Substitutions in a minibinder against a putative quinol monooxygenase

The target was a putative quinol monooxygenase from Microbacteriaceae.

Target sequence: MNDDPVAAGQAPVDLIARIRAGRGHEESVAGLLAEYGQHVSRSPGTLRFEVYRDADDSSRFVVLERYADQAAFEHHLADPANAEFNGAIAGMVTGASELQFLRS

Starting binder sequence: SNSDEKYYLVKDYESDETYFMPEDELDSVLEENGIDEKNALIVLIINADESPYYEPLAKYGVY

Folding the sequences together gives this model.
């Protein structure tokens, strides 16, 4: 019998994405995130992809993400839609976006 | 904290190159490689262990 913790590659992947739309791009970024989130959520390995907008600053977005395991996260990154989304928002965001990985 | 590792990932769309660097090296990497911030995606990666996430993020980008 084995009471070791779940191995790193088999544990769910949890992260927060923080994105700030540049001035005048707020609604375009919101739309792109909504469309991208609908696509990402269709993948069986995506357990959470929830887009929120800051209650006080309409330029700031938070995405709560959870993938079944590391392979599911890599599948998400390798989806051509990921590269398309990254390219589409690159000229529309300001400052550095953040990806914060979480431990559960 | 010391458990919070922070790295920048920069995707430069002019060169189609991706760069990873420690947090305090962003400005020098941008300058050394002639990266125009307006034509790049700059992302701060927080708490990513090098082993599980580094290679996929370097290969595919983020989000």
């Amino acid at each position: 019998m084995n009471d070791d913790p779940v191995a790193a590659g088999q544990a769910p992947v949890d992260l927060i994405a923080r994105i700030r739309a540049g001035r005048g791009h707020e609604e375009s970024v919101a739309g792109l995130l909504a469309e991208y989130g609908q696509h990402v959520s269709r993948s069986p390995g995506t357990l959470r992809f929830e887009v929120y907008r800051d209650a006080d600053d309409s330029s700031r977005f938070v995405v709560l993400e959870r993938y079944a395991d590391q392979a599911a996260f890599e599948h998400h990154l390798a989806d051509p839609a990921n590269a398309e989304f990254n390219g589409a928002i690159a000229g529309m965001v300001t400052g550095a976006s953040e990806l914060q990985f979480l431990r559960s | 904290s010391n458990s919070d590792e922070k790295y920048y990932l920069v995707k430069d769309y002019e060169s189609d190159e991706t760069y990873f660097m420690p947090e305090d090296e962003l400005d020098s990497v941008l300058e050394e490689n002639g990266i125009d911030e307006k034509n790049a995606l700059i992302v701060l990666i927080i708490n990513a262990d090098e082993s599980p996430y580094y290679e996929p993020l370097a290969k595919y980008g983020v989000y």

Every structure and change in binding described here was computed, not measured.

The first mutant, I46->K, was a predicted regression from the starting design. Binder I46 sat on the third strand, pairing its backbone with target L99 and F101 and resting its side chain against E98 and Q100. Lysine kept the pairing and formed a salt bridge with target E98, but it also came close to the positive charge of target R18. That repulsion may have outweighed the new attraction.

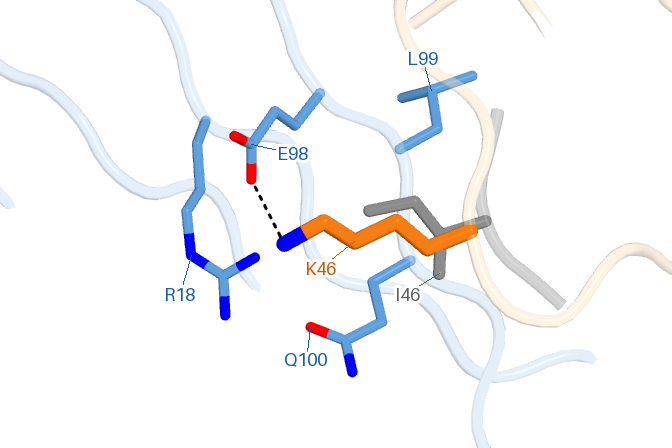
I46->K, with the old side chain in gray, the new one in orange and target R18, E98, L99 and Q100 in blue. Throughout, dashed lines are the polar contacts of just the one model drawn; the text follows the consensus of the predictions, so the two can differ.

With I46->Y, predicted affinity was essentially unaltered. Tyrosine still lay against target E98 and Q100 and added a hydrogen bond to E98, but the backbone bond to target F101 was lost. The gains and losses plausibly cancelled, and the starting sequence remained the working design.

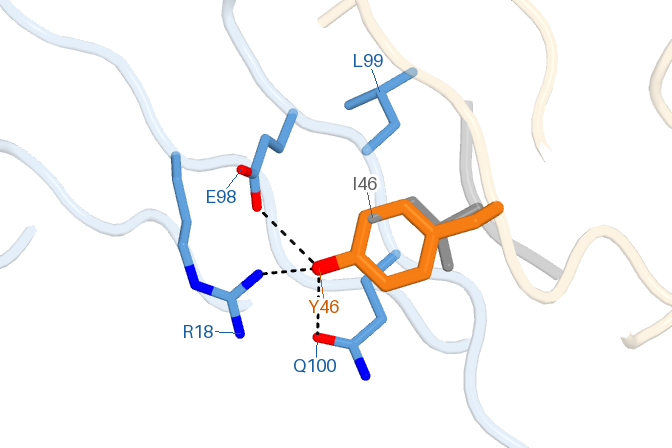
I46->Y beside target R18, E98, L99 and Q100.

In a word, the prediction for A48->K was neutral. The alanine, in the loop after the binder's third strand, had touched target F101, whereas lysine found no lasting partner. That small contact seemed to matter little, and the substitution was not kept.

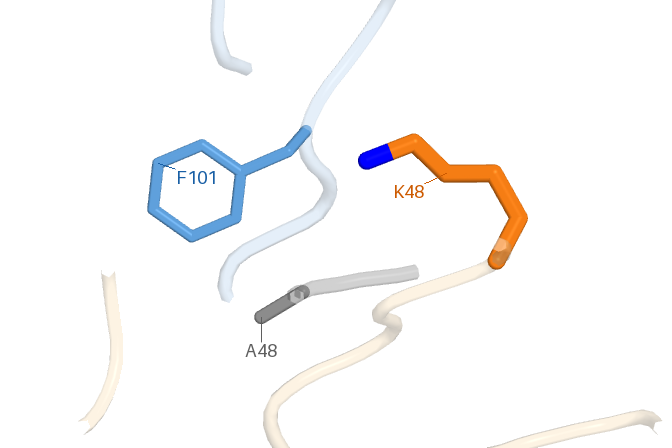
A48->K near target F101, with the old binder superimposed on the new pose.

Y63->F was a predicted improvement and became the working design. The binder's C-terminal tyrosine sat among target A17, I19, F85, I89 and L99 and hydrogen bonded to S97. Phenylalanine kept those nonpolar contacts and a backbone bond to target H76, while giving up the bonds to S97 and Y36 and the contact with N86. A buried hydroxyl has to shed its water, and in so hydrophobic a pocket its hydrogen bond may not have repaid that cost.

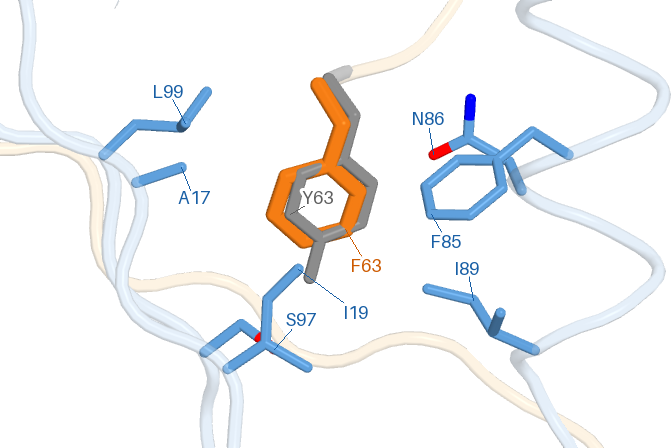
Y63->F among target A17, I19, F85, N86, I89, S97 and L99.

With S51->D and V62->F together, modelled affinity improved, and both joined F63 in the working design. Binder loop position 51 had no persistent target contact as either serine or aspartate. At position 62, phenylalanine retained the backbone hydrogen bonds to target N82 and N86 but lost the valine's contact with L99. The contacts did not explain the gain, and neither substitution could be credited alone.

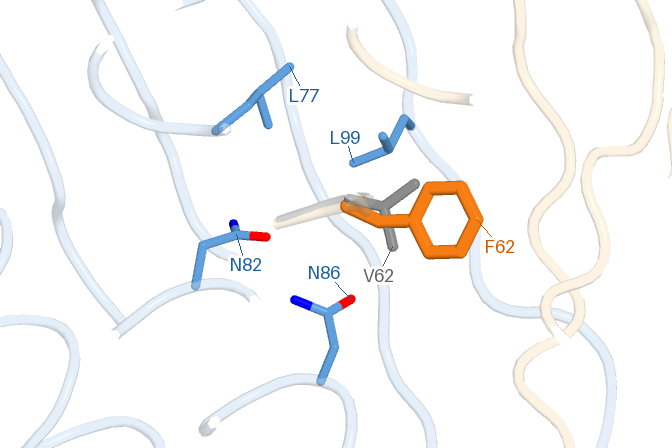
V62->F beside target L77, N82, N86 and L99.

The computed verdict on L41->E was short: far worse. Leucine on the binder's third strand had nestled against N86, I89 and A90 of a target helix, while glutamate only grazed N86. A carboxylate is a poor partner for isoleucine and alanine, so the loss of hydrophobic packing was the likely cause.

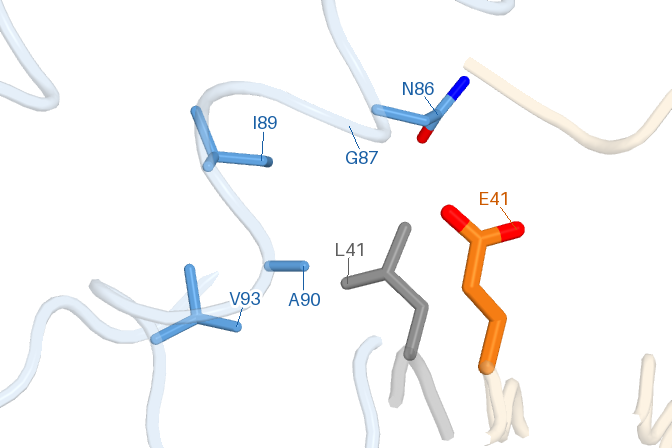
L41->E facing target N86, G87, I89, A90 and V93.

L41->I was predicted to be a step back from the working design. Isoleucine reached the same target residues as leucine, N86, I89 and A90, yet binder F62 lost its backbone bonds to target N82 and N86. Branching closer to the backbone may have shifted the local fit, which suggested that shape mattered here as well as hydrophobicity.

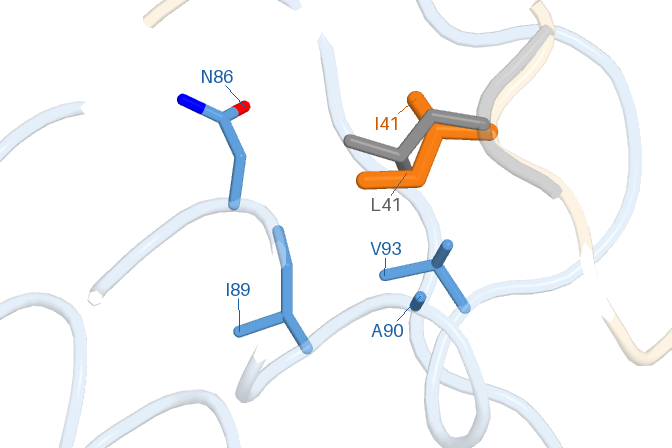
L41->I facing target N86, I89, A90 and V93.

F63->H left predicted affinity severely compromised. Histidine at the binder's C-terminus still touched target I19 and F85 but no longer met A17, I89, S97 or L99. It gained a hydrogen bond to target N86 and backbone bonds to Y36 and N82. These apparently could not make up for leaving a nonpolar pocket poorly filled by a smaller, more polar ring.

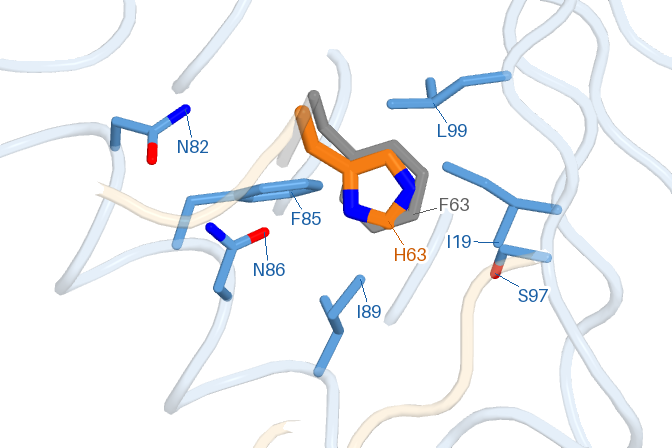
F63->H among target I19, N82, F85, N86, I89, S97 and L99.

Neutral was the word for the modelled effect of D49->E. This binder loop aspartate had formed a salt bridge with target R103 in the starting complex but had no stable partner in the working design. The longer glutamate restored the bridge, while binder V43 and P52 lost packing against target E98 and Q70, respectively. Ion pairs that compete with water often yield little, which may have been so here. D49 stayed.

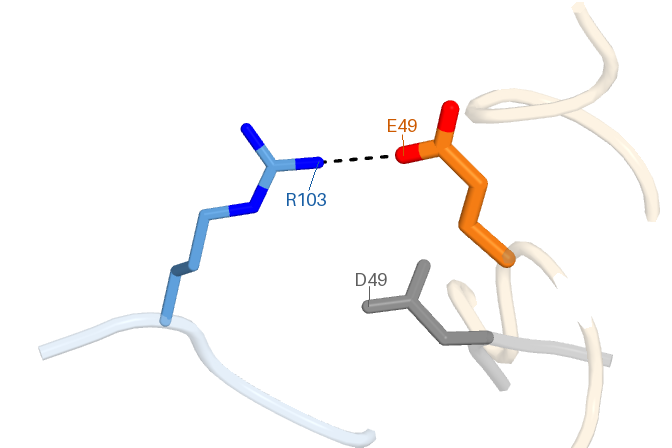
D49->E near target R103.

Y60->K came out as a computed regression from the working design. On the binder's second helix, lysine lay against target L77 and A78 just as tyrosine had, but binder P56 lost touch with target L77, and binder L41 with target I89. A flexible, charged chain probably covered this nonpolar patch less well than a broad ring.

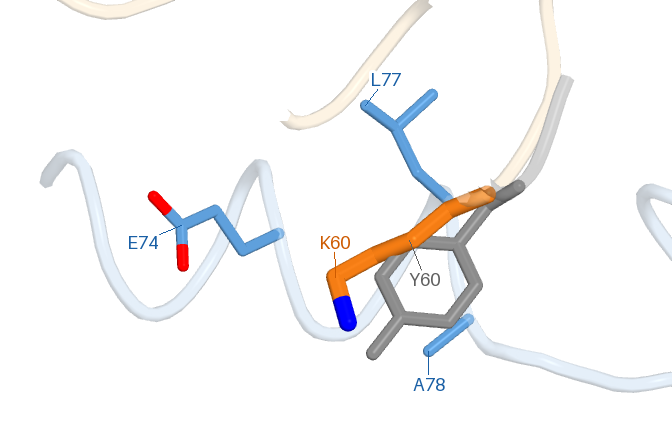
Y60->K beside target E74, L77 and A78.

For I46->V with N47->W, expected affinity was badly compromised. Valine preserved the binder strand's backbone pairing and its contacts with target E98 and Q100. In the adjoining loop, asparagine had only skimmed target Q100 and F101, and tryptophan now leaned on F101. Farther along, binder P52 and P56 lost packing against target Q70 and L77. These modest changes did not account for so large a drop, and the two substitutions could not be separated.

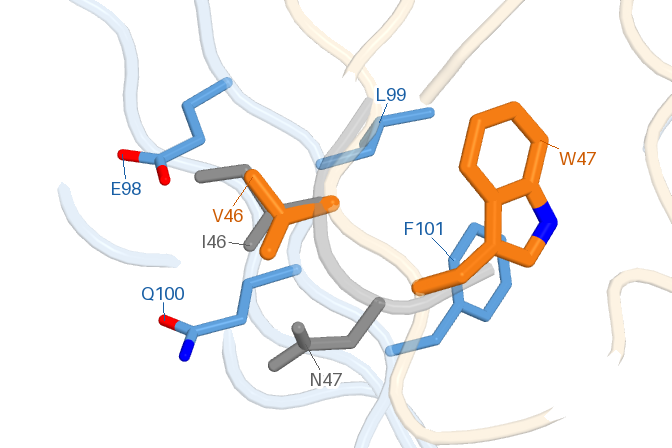
I46->V and N47->W along target E98, L99, Q100 and F101.

Put briefly, G61->L was predicted to be much worse. The binder loop glycine had lightly brushed target L77, N82 and N86, whereas leucine reached F73 and F101. Meanwhile binder P52 lost both its hydrogen bond and its packing with target Q70, and binder Y53 left target V13. The added bulk may have displaced the binder's second helix, or the loop may have needed a backbone conformation that glycine adopts most easily.

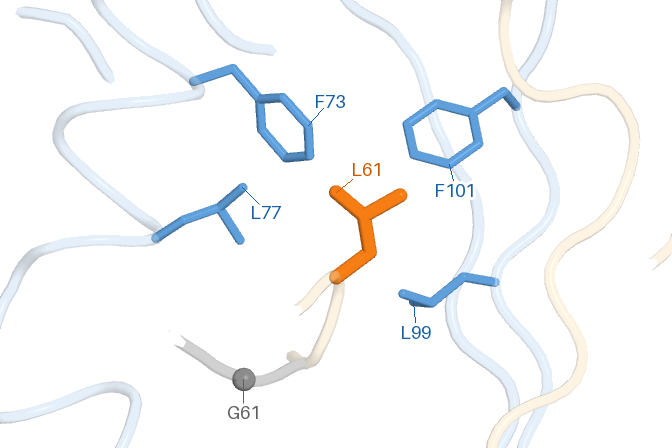
G61->L near target F73, L77, L99 and F101, with the old binder superimposed on the new pose.

L57->W fell behind the working design in predicted binding. Leucine on the binder's second helix had spanned target L77 and F101, but tryptophan made only glancing contact with L77. Binder P52 also came away from target Q70, although binder F63 and Y13 picked up hydrogen bonds. The indole was probably too large for the space that leucine filled.

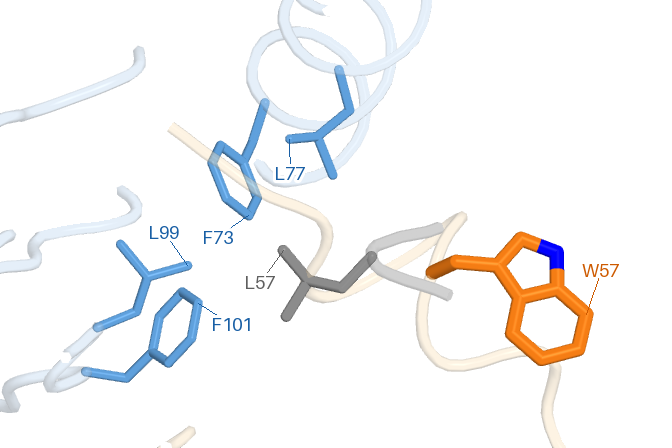
L57->W among target F73, L77, L99 and F101.

The pair Y60->F and F62->I compromised modelled affinity. Binder F60 kept the tyrosine's contacts with target L77 and A78, while I62 held the backbone bond to target N82 but lost the one to N86, which now bonded to binder F63. A beta-branched residue might have rearranged the binder's tail, though the missing hydroxyl at position 60 could also have contributed.

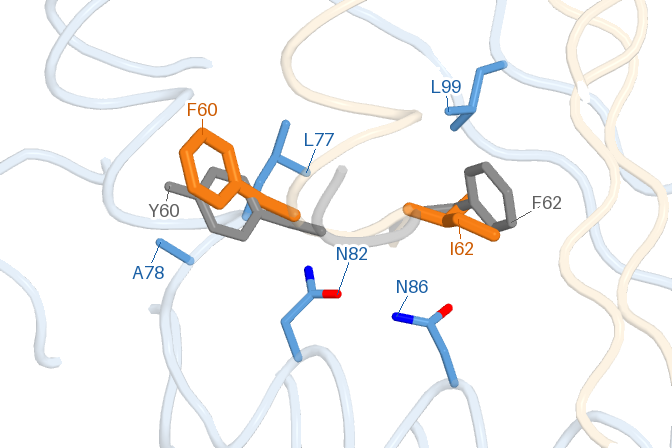
Y60->F and F62->I beside target L77, A78, N82, N86 and L99.

The prediction for I46->R with N47->T could be summed up as far worse. Arginine kept the packing against target E98 and Q100 and added a salt bridge to E98, but lost the backbone bond to F101. Threonine lacked even the asparagine's faint contacts, and binder I45 also parted from target F101. The end of the binder strand seemed to have loosened, through either substitution or both.

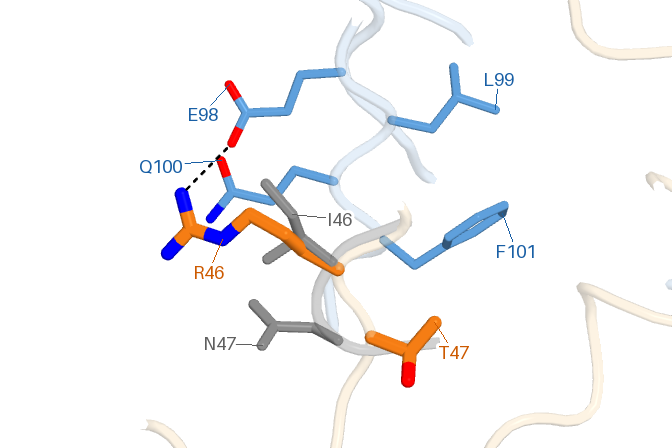
I46->R and N47->T along target E98, L99, Q100 and F101.

L41->T with Y53->H was a large predicted regression from the working design. Threonine lost the leucine's contact with target I89 and scarcely reached N86 and A90, and binder F62 lost its backbone bonds to target N82 and N86. Histidine on the binder's second helix kept the tyrosine's contacts with target V13, F73 and F101, and traded packing against Q70 for a hydrogen bond. The other mutants at position 41 made threonine a reasonable suspect, but neither substitution was tested alone.

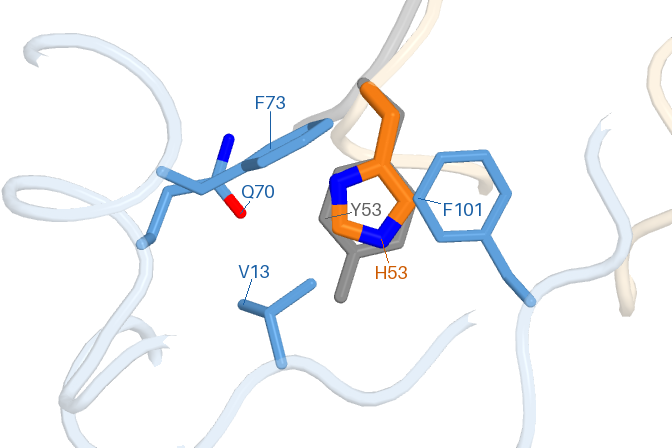
Y53->H among target V13, Q70, F73 and F101.

The best design overall carried S51->D, V62->F and Y63->F. It was predicted to bind far better than the start, with a confidently modelled interface.

Final binder sequence: SNSDEKYYLVKDYESDETYFMPEDELDSVLEENGIDEKNALIVLIINADEDPYYEPLAKYGFF

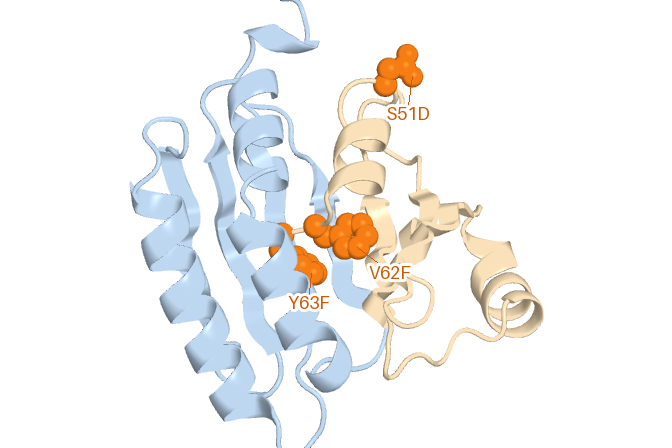
The whole final complex, with the target in pale blue, the binder in pale orange and the side chains that differ from the start as orange spheres.

Taken together, the predictions favored a binder strand whose backbone paired through I42, L44 and I46 with target S97, L99 and F101, with nonpolar side chains along it. At binder position 46, tyrosine was tolerated, but neither mutant carrying a positive charge profited from its salt bridge to target E98. Position 41 did best as leucine against target I89 and A90, where even isoleucine fell short. The clearest preference was for phenylalanine at binder position 63, in the pocket lined by target A17, I19, F85, I89 and L99, ahead of tyrosine and far ahead of histidine.

On the binder's second helix, the favored arrangement had Y53 against target V13, F73 and F101, leucine at 57 between target L77 and F101, and tyrosine at 60 over target L77 and A78. Glycine followed at 61, and the backbone of F62 bonded to target N82 and N86, though F62 and D51 were supported only as a pair. Binder loop positions 48 and 49 were indifferent to the charged substitutions tried. The predictions argued against polar or charged groups on the hydrophobic patches, extra bulk at binder positions 57 and 61, and new hydrogen bonds or salt bridges gained at the expense of close nonpolar packing.